The target is a Peptidase S24/S26A/S26B/S26C domain-containing protein from Gammaproteobacteria.

Target sequence: MARQHALWMDVVGGCMAPQLNPGQRVAVINCRFYWPGDIVTFCAWDGQLLVHRMLGYRLKNGHLELVTCADRASKNDVPVRPDQVIGKVVDVNPPSNLLPVSYARRVQAIMRYCQLAWQQTRTRLKI

Starting nanobody, numbered sequentially along its chain: EVQLVESGGGLVQAGGSLRLSCVASGIDIENNILAWYRQPPGNERDWVATIYRYGTHAADSVKGRFTVSRDNAKNTLYLQMNSLEPEDTATYYCWDYQSRIWGQGTLVTVSS

The predicted pose of the binder on its target:
Amino acid sequence: MARQHALWMDVVGGCMAPQLNPGQRVAVINCRFYWPGDIVTFCAWDGQLLVHRMLGYRLKNGHLELVTCADRASKNDVPVRPDQVIGKVVDVNPPSNLLPVSYARRVQAIMRYCQLAWQQTRTRLKI
Amino acid sequence: EVQLVESGGGLVQAGGSLRLSCVASGIDIENNILAWYRQPPGNERDWVATIYRYGTHAADSVKGRFTVSRDNAKNTLYLQMNSLEPEDTATYYCWDYQSRIWGQGTLVTVSS
Repeated sequence: MARQHALWMDVVGGCMAPQLNPGQRVAVINCRFYWPGDIVTFCAWDGQLLVHRMLGYRLKNGHLELVTCADRASKNDVPVRPDQVIGKVVDVNPPSNLLPVSYARRVQAIMRYCQLAWQQTRTRLKI
Repeated sequence: EVQLVESGGGLVQAGGSLRLSCVASGIDIENNILAWYRQPPGNERDWVATIYRYGTHAADSVKGRFTVSRDNAKNTLYLQMNSLEPEDTATYYCWDYQSRIWGQGTLVTVSS
């Protein structure tokens, strides 16, 4: 328990508003695995740190990838490799309704993941 | 006050190697997320590599050639640059994501 260090960082964008707004700070911890509904911080291809909702894992060419999406976005992110992930948000200051991650939010993440996986299957089968 | 001071830049022949240093004060680099960026002449800053407590991530253009590392006792971030190409010519900057402070930069020139 005391072996994991939380990394604090400022929120600078509004993509997770109103639950996470510019001027707030988040604490993240690195985990071996993340679950649908978790809020993860990751390093994008351009070096930008993004704070988005984890929807689930997918397997592509023998490699696990995270499927993530901003709560306000209609499209998911470019797939995220595990080595891009800094950690999951475990604290927000000032406090936010973002935590604890509600059961409803976890169900919504799973449903959104399944919808995206179905769309990719249909595209691959050309339906 | 957070300060980041880069050093180790210079002129190097293509195919050569160079090691940049970024000495931090006002933060503990083990508990911060830090990055190297570079600005080629006449261009915008490009991300090079990021390091945090549990790992590193590098841009595809430098993966396998550049390695970011740190020495926590010296509170210093490093960028080891190998197999340098003329396209790597740029001013290299150290960046701290938490304080949003840039270093002053160190110029790397790669000649053909």

All structures and changes in binding here are computed predictions, not measurements.

## Trial 1: position 97

Is swapping Y to W's aliphatic counterpart L at binder position 97 a predicted improvement over the starting design? No, it is a large step backward.

In the binder's CDR3 loop, Y97 hydrogen-bonds to the backbone of target G47 and rests against target L49. With leucine, the nanobody cannot be placed reliably, so there are no new contacts to explain the loss.

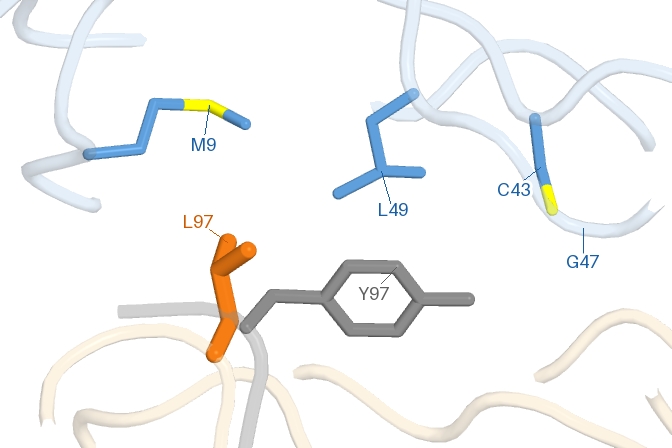
Y to L at position 97, with the old side chain gray, the new one orange, and target M9, C43, G47 and L49 blue. Only one of the repeated predictions is pictured each time, with dashes for its possible hydrogen bonds; some don't hold up in repeat predictions, and the text doesn't count them.

## Trial 2: position 57

True or false: H to K at position 57 is predicted to outperform the best design so far. False, it would fall far short.

Both side chains at this CDR2 position touch target C43 and Q84, but lysine loses the hydrogen bond to target R81. Its positive charge probably sits poorly near that arginine.

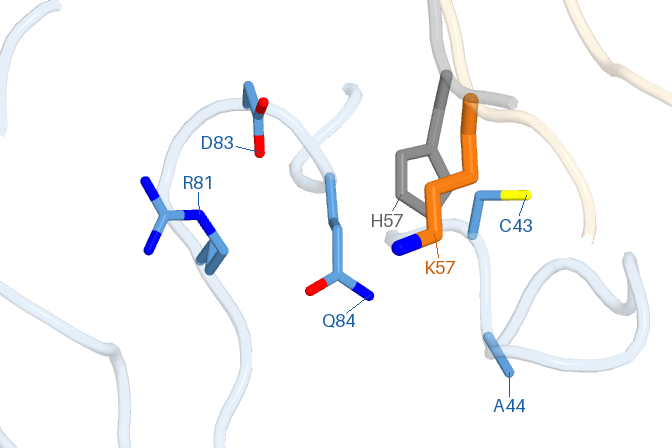
H to K at position 57, with target C43, R81 and Q84.

## Trial 3: position 97

With Y to W at position 97, is the nanobody expected to bind more tightly? No, less tightly.

Tryptophan keeps the contact with target L49 and adds target Q48, but gives up the bond to the target's G47 backbone. Extra ring surface alone does not seem to help here.

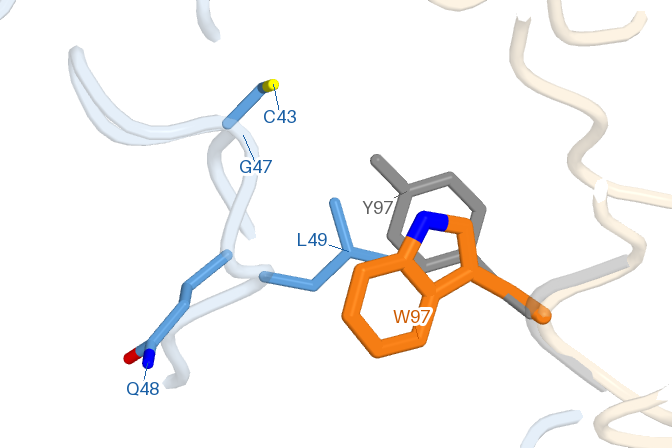
Y to W at position 97, with target G47, Q48 and L49.

## Trial 4: position 52

Is Y to W at position 52 harmful or helpful to the modelled complex? Helpful, and the swap is carried forward.

In CDR2, Y52 hydrogen-bonds to the target's N30 and V85 backbone and lies against its I86. Tryptophan retains only the I86 contact, so the contacts alone do not explain the gain. A broader ring may cover that hydrophobic side chain better.

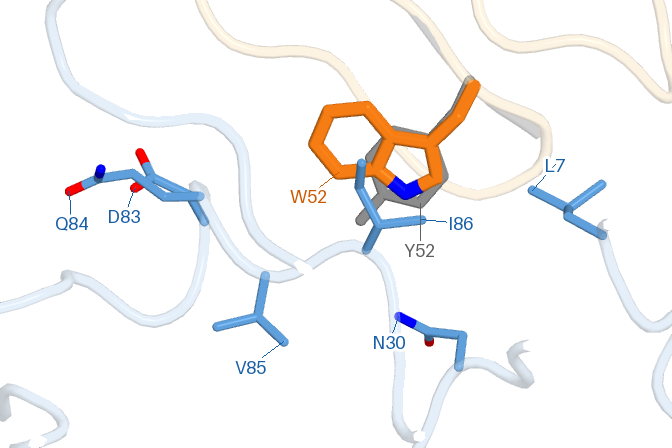
Y to W at position 52, with target N30, V85 and I86.

## Trial 5: position 54

In which direction does Y to W at position 54 push predicted binding? Upward, so this swap is kept too.

Tyrosine at this CDR2 position touches only target N30, whereas tryptophan also spreads across target L7, V28 and I29. Next door, binder R53 gains a hydrogen bond to the backbone of target H5. Burying more hydrophobic surface is a likely source of the benefit.

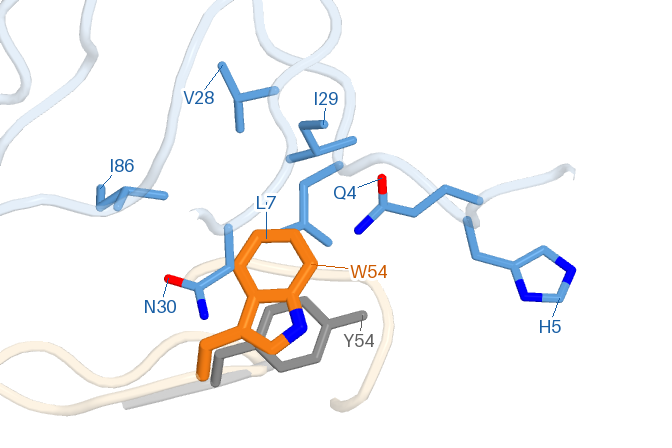
Y to W at position 54, with target L7, V28, I29 and N30.

## Trial 6: positions 53, 97 and 98

Do R to K at position 53, Y to N at position 97 and Q to N at position 98 together make a weaker or stronger predicted partner? Apparently neither, and the set is not kept.

Binder K53 only grazes the target, losing arginine's bond to target H5. Binder N97 still touches target L49 but drops the G47 bond, and binder T50 leaves target C43. Binder N98 keeps a hydrogen bond to the target backbone at W8 and adds one at D10, which may offset those losses.

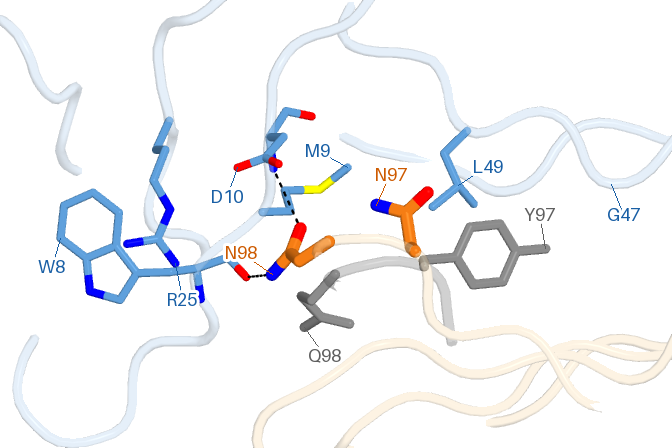
Q to N at position 98 and Y to N at position 97, with target W8, D10, G47 and L49.

## Trial 7: position 99

Is S to R at position 99 a predicted improvement over the best design so far? No, it is on par, and serine stays.

Neither residue makes lasting contact with the target from this CDR3 position, so the added charge presumably has nothing to pair with.

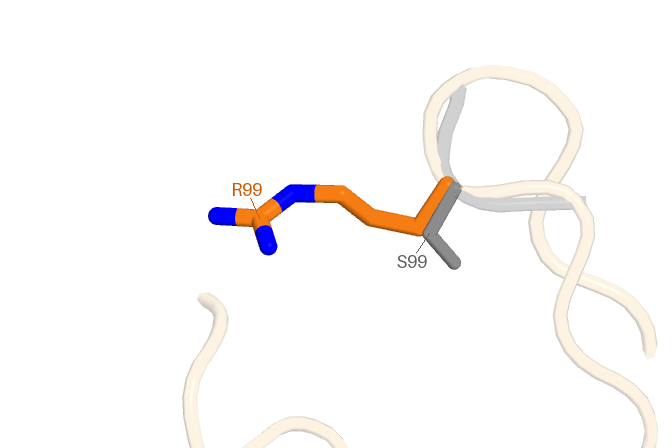
S to R at position 99, with no target residue near enough to draw.

## Trial 8: positions 53, 57 and 97

True or false: combining R to K at position 53, H to I at position 57 and Y to N at position 97 is predicted to outperform the best design so far. True, and all three swaps are carried forward.

Binder I57 extends histidine's contacts with target C43 and Q84 to W45 and D83. Binder N97 stays on target L49 and hydrogen-bonds to the target backbone at D10 in place of G47, while the backbone of binder Q98 gains a bond to target R25. Binder K53 merely rests on target H5, and binder T50 leaves target C43. Wider packing and new bonds could both contribute, but no single swap can take the credit.

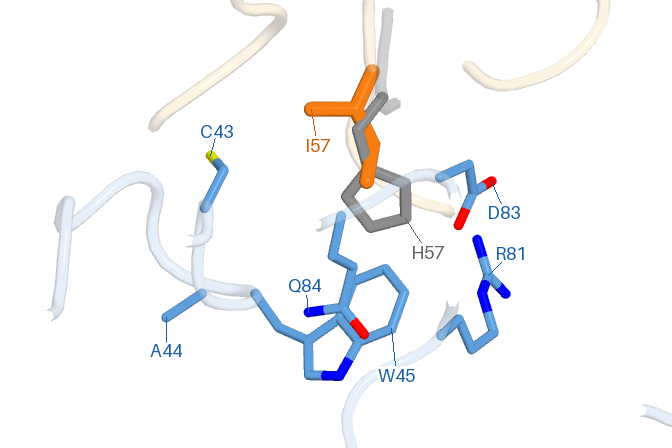
H to I at position 57, with target C43, W45, D83 and Q84.

## Trial 9: position 52

With W to L at position 52, is the nanobody expected to bind more tightly? No, much less tightly.

Leucine still meets target I86 and also reaches L7. However, binder I33 loses target I86 and binder I57 loses target W45 and D83. New contacts, including a salt bridge from binder D60 to target R81, do not compensate. The large ring may support the packing around it.

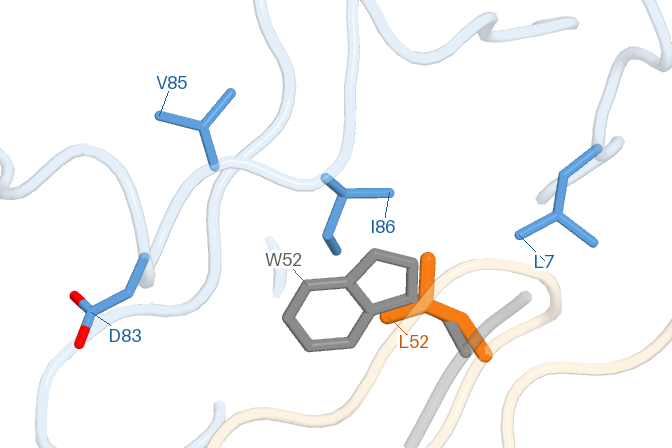
W to L at position 52, with target L7 and I86.

## Trial 10: position 57

Is I to F at position 57 harmful or helpful to the modelled complex? Harmful.

Phenylalanine touches the same target residues as isoleucine. The losses lie elsewhere, as binder I33 parts from target I86 and binder N97 from target D10. The bulkier ring may nudge the nanobody out of its seat.

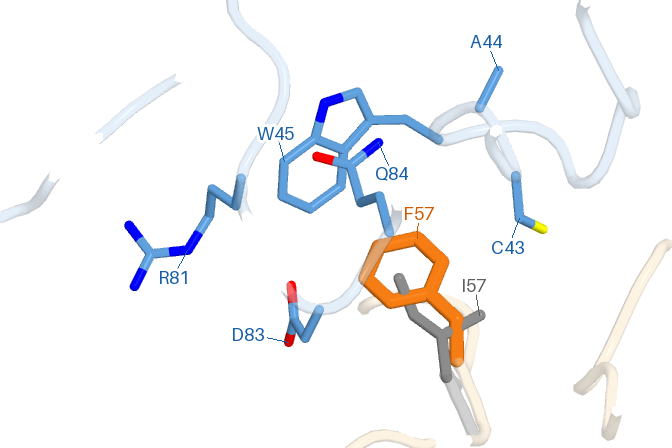
I to F at position 57, with target C43, W45, D83 and Q84.

## Trial 11: position 100

In which direction does R to K at position 100 push predicted binding? Nowhere; it stays put, and arginine remains.

Either residue at this CDR3 position forms a salt bridge with target D10, suggesting that the positive charge suffices. Binder Q98 loses its hydrogen bonds to target W8 and R25 at no evident cost.

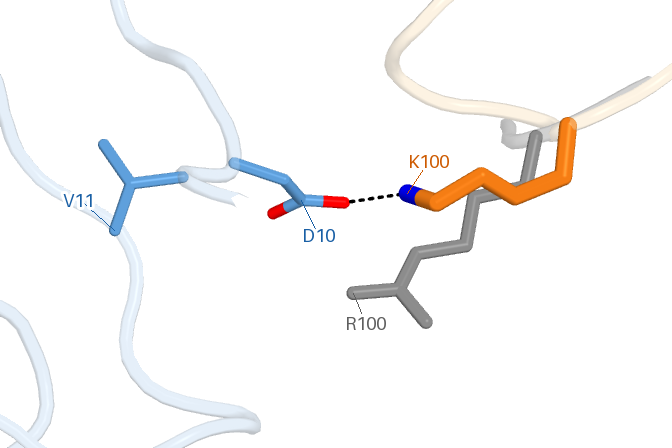
R to K at position 100, with target D10 and V11.

## Trial 12: position 98

Does Q to K at position 98 make a weaker or stronger predicted partner? Apparently neither, so glutamine stays.

Lysine lies against target W8 and R25 without the hydrogen bonds that binder Q98 makes to them. Those bonds again look dispensable.

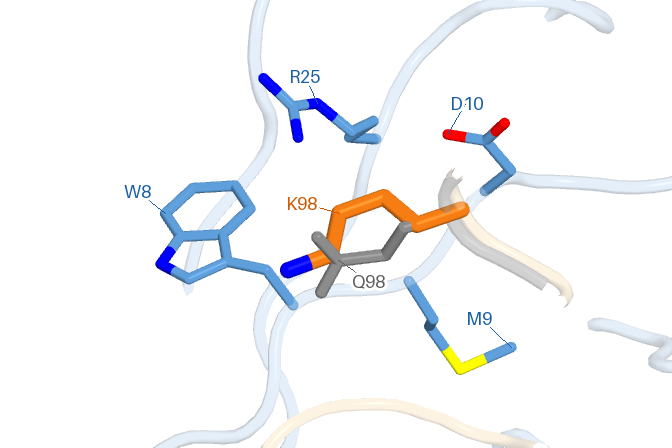
Q to K at position 98, with target W8 and R25.

## Trial 13: position 98

Is Q to W at position 98 a predicted improvement over the best design so far? No, it is on par and is not adopted.

Tryptophan covers target W8, M9 and R25, keeping the backbone bond to R25 but losing the bond to W8. The position seems to accept very different shapes.

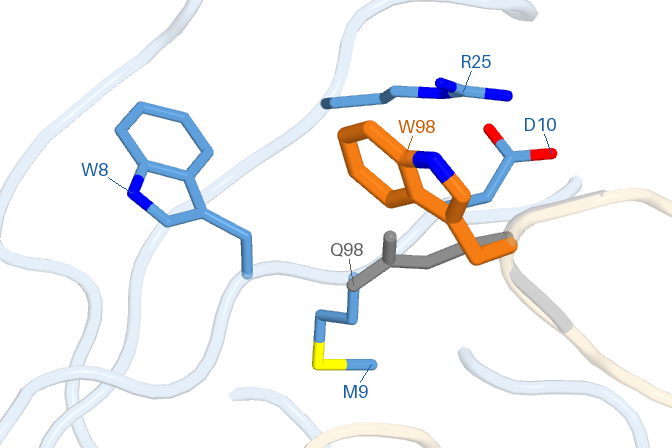
Q to W at position 98, with target W8, M9 and R25.

## Trial 14: position 57

True or false: I to P at position 57 is predicted to outperform the best design so far. False, it would underperform by a wide margin.

Of isoleucine's contacts, proline retains only target C43. Binder W52 picks up target C43 and Q84, but binder I33 loses target I86 and binder N97 loses target D10. Proline's short ring probably cannot fill the site, and may also distort the binder's backbone.

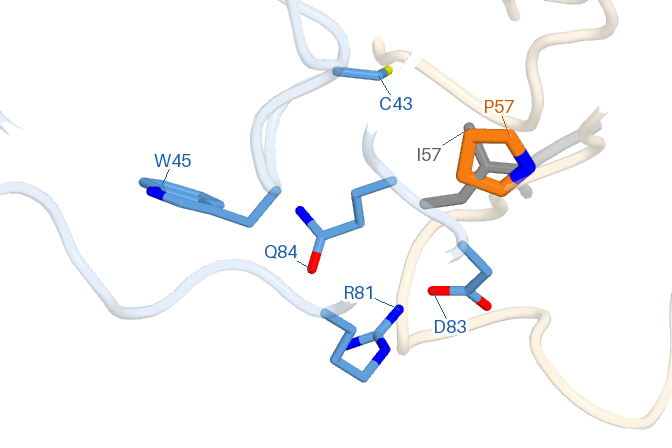
I to P at position 57, with target C43, W45, D83 and Q84.

## Trial 15: position 33

With I to L at position 33, is the nanobody expected to bind more tightly? No, about as tightly, and isoleucine stays.

In CDR1, I33 sits against a hydrophobic patch formed by target L7, M9, L49 and I86. Leucine keeps L49 and I86, while binder N97 shifts from target L49 to M9. A nonpolar side chain of the same size appears adequate.

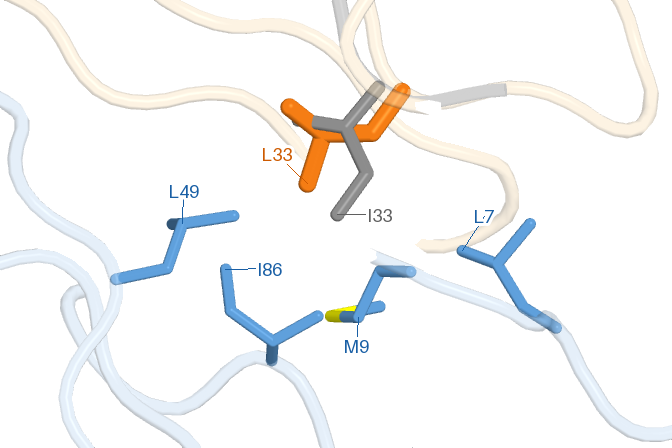
I to L at position 33, with target L7, M9, L49 and I86.

## Trial 16: position 33

Is I to E at position 33 harmful or helpful to the modelled complex? Very harmful.

No dependable arrangement of the complex emerges, so glutamate's contacts are unknown. The likely problem is the cost of burying a charge in the hydrophobic patch that isoleucine and leucine both suit.

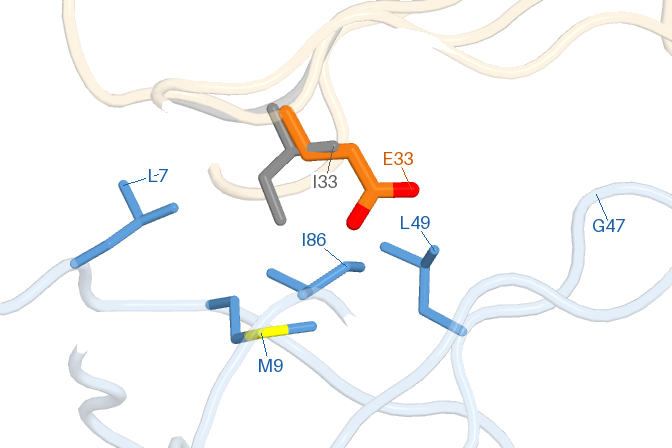
I to E at position 33, laid onto the earlier design's pose, with target L7, M9, L49 and I86.

## Trial 17: positions 54, 97 and 98

In which direction do W to H at position 54, N to H at position 97 and Q to D at position 98 together push predicted binding? Sharply downward.

Binder H54 keeps target N30 but loses L7, V28 and I29. Binder H97 keeps target L49 but loses D10. Binder D98 forms a salt bridge with target R25 and bonds to the backbone of target D10, yet sits near that residue's negative charge. Lost packing and repulsion are both plausible causes, and this trial cannot separate them.

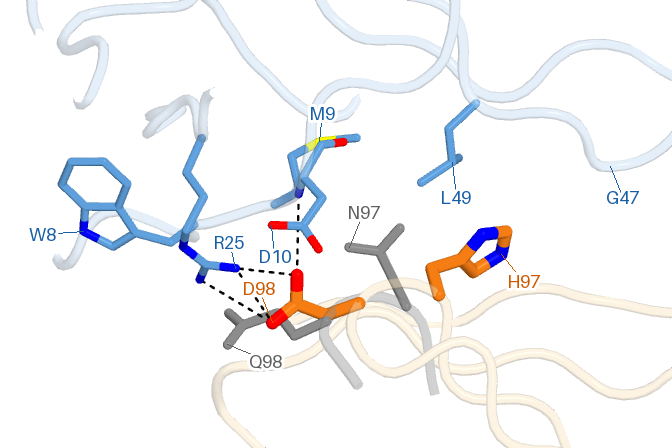
Q to D at position 98 and N to H at position 97, with target D10, R25 and L49.

## Trial 18: position 31

Does N to M at position 31 make a weaker or stronger predicted partner? Apparently neither, and the swap is dropped.

In CDR1, N31 only brushes target L7. Methionine skims target A6 and L7, probably burying too little surface to matter.

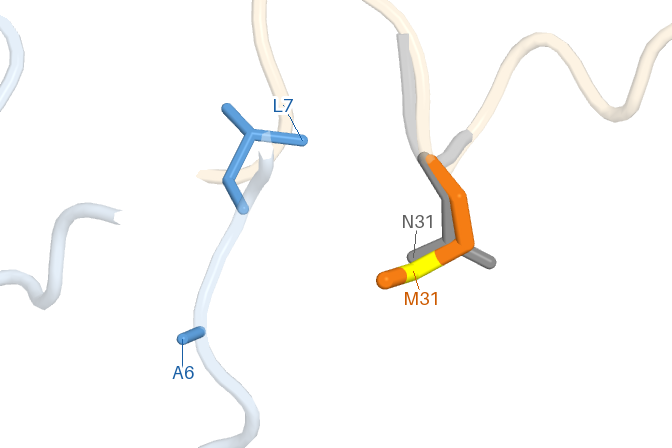
N to M at position 31, with target A6 and L7.

## Trial 19: position 31

Is N to D at position 31 a predicted improvement over the best design so far? No, it is on par, so asparagine remains.

Aspartate makes only glancing contact with target L7 and W8. Its charge can presumably stay in water at this edge of the interface.

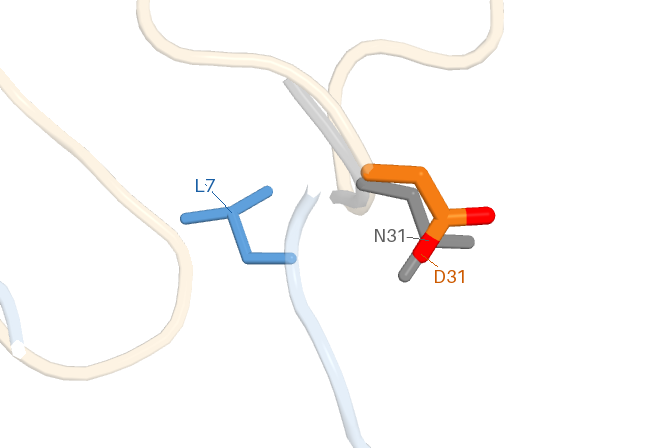
N to D at position 31, with target L7.

## The best design overall

The best design comes from trial 8 and carries Y to W at positions 52 and 54, R to K at position 53, H to I at position 57 and Y to N at position 97. It is predicted to bind far better than the start, with a confidently modelled interface.

Final sequence: EVQLVESGGGLVQAGGSLRLSCVASGIDIENNILAWYRQPPGNERDWVATIWKWGTIAADSVKGRFTVSRDNAKNTLYLQMNSLEPEDTATYYCWDNQSRIWGQGTLVTVSS

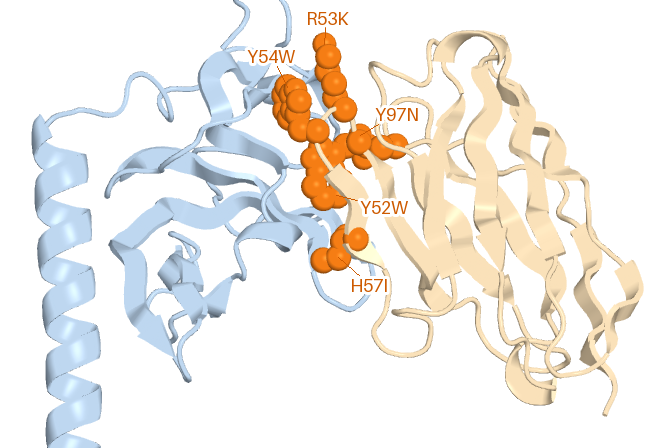
The whole final complex, with the target pale blue, the binder pale orange, and side chains that differ from the start as orange spheres.

## What this target wants from a binder

The predictions favor a hydrophobic center. Tryptophan suits binder position 52, against target I86, and position 54, across target L7, V28, I29 and N30. Position 33 takes isoleucine or leucine against target L49 and I86. Isoleucine fares best among the residues tried at position 57, where it shares target C43 and W45 with the binder's framework W47, which is never varied.

In CDR3, the favored design meets target D10 with polar groups: asparagine at position 97 bonds to its backbone, and arginine or lysine at position 100 pairs with its charge. Binder positions 31, 98 and 99 tolerate the single swaps tried but gain nothing from them.

The predictions argue against glutamate at position 33, leucine at position 52, lysine, proline or phenylalanine at position 57, and leucine or tryptophan at position 97.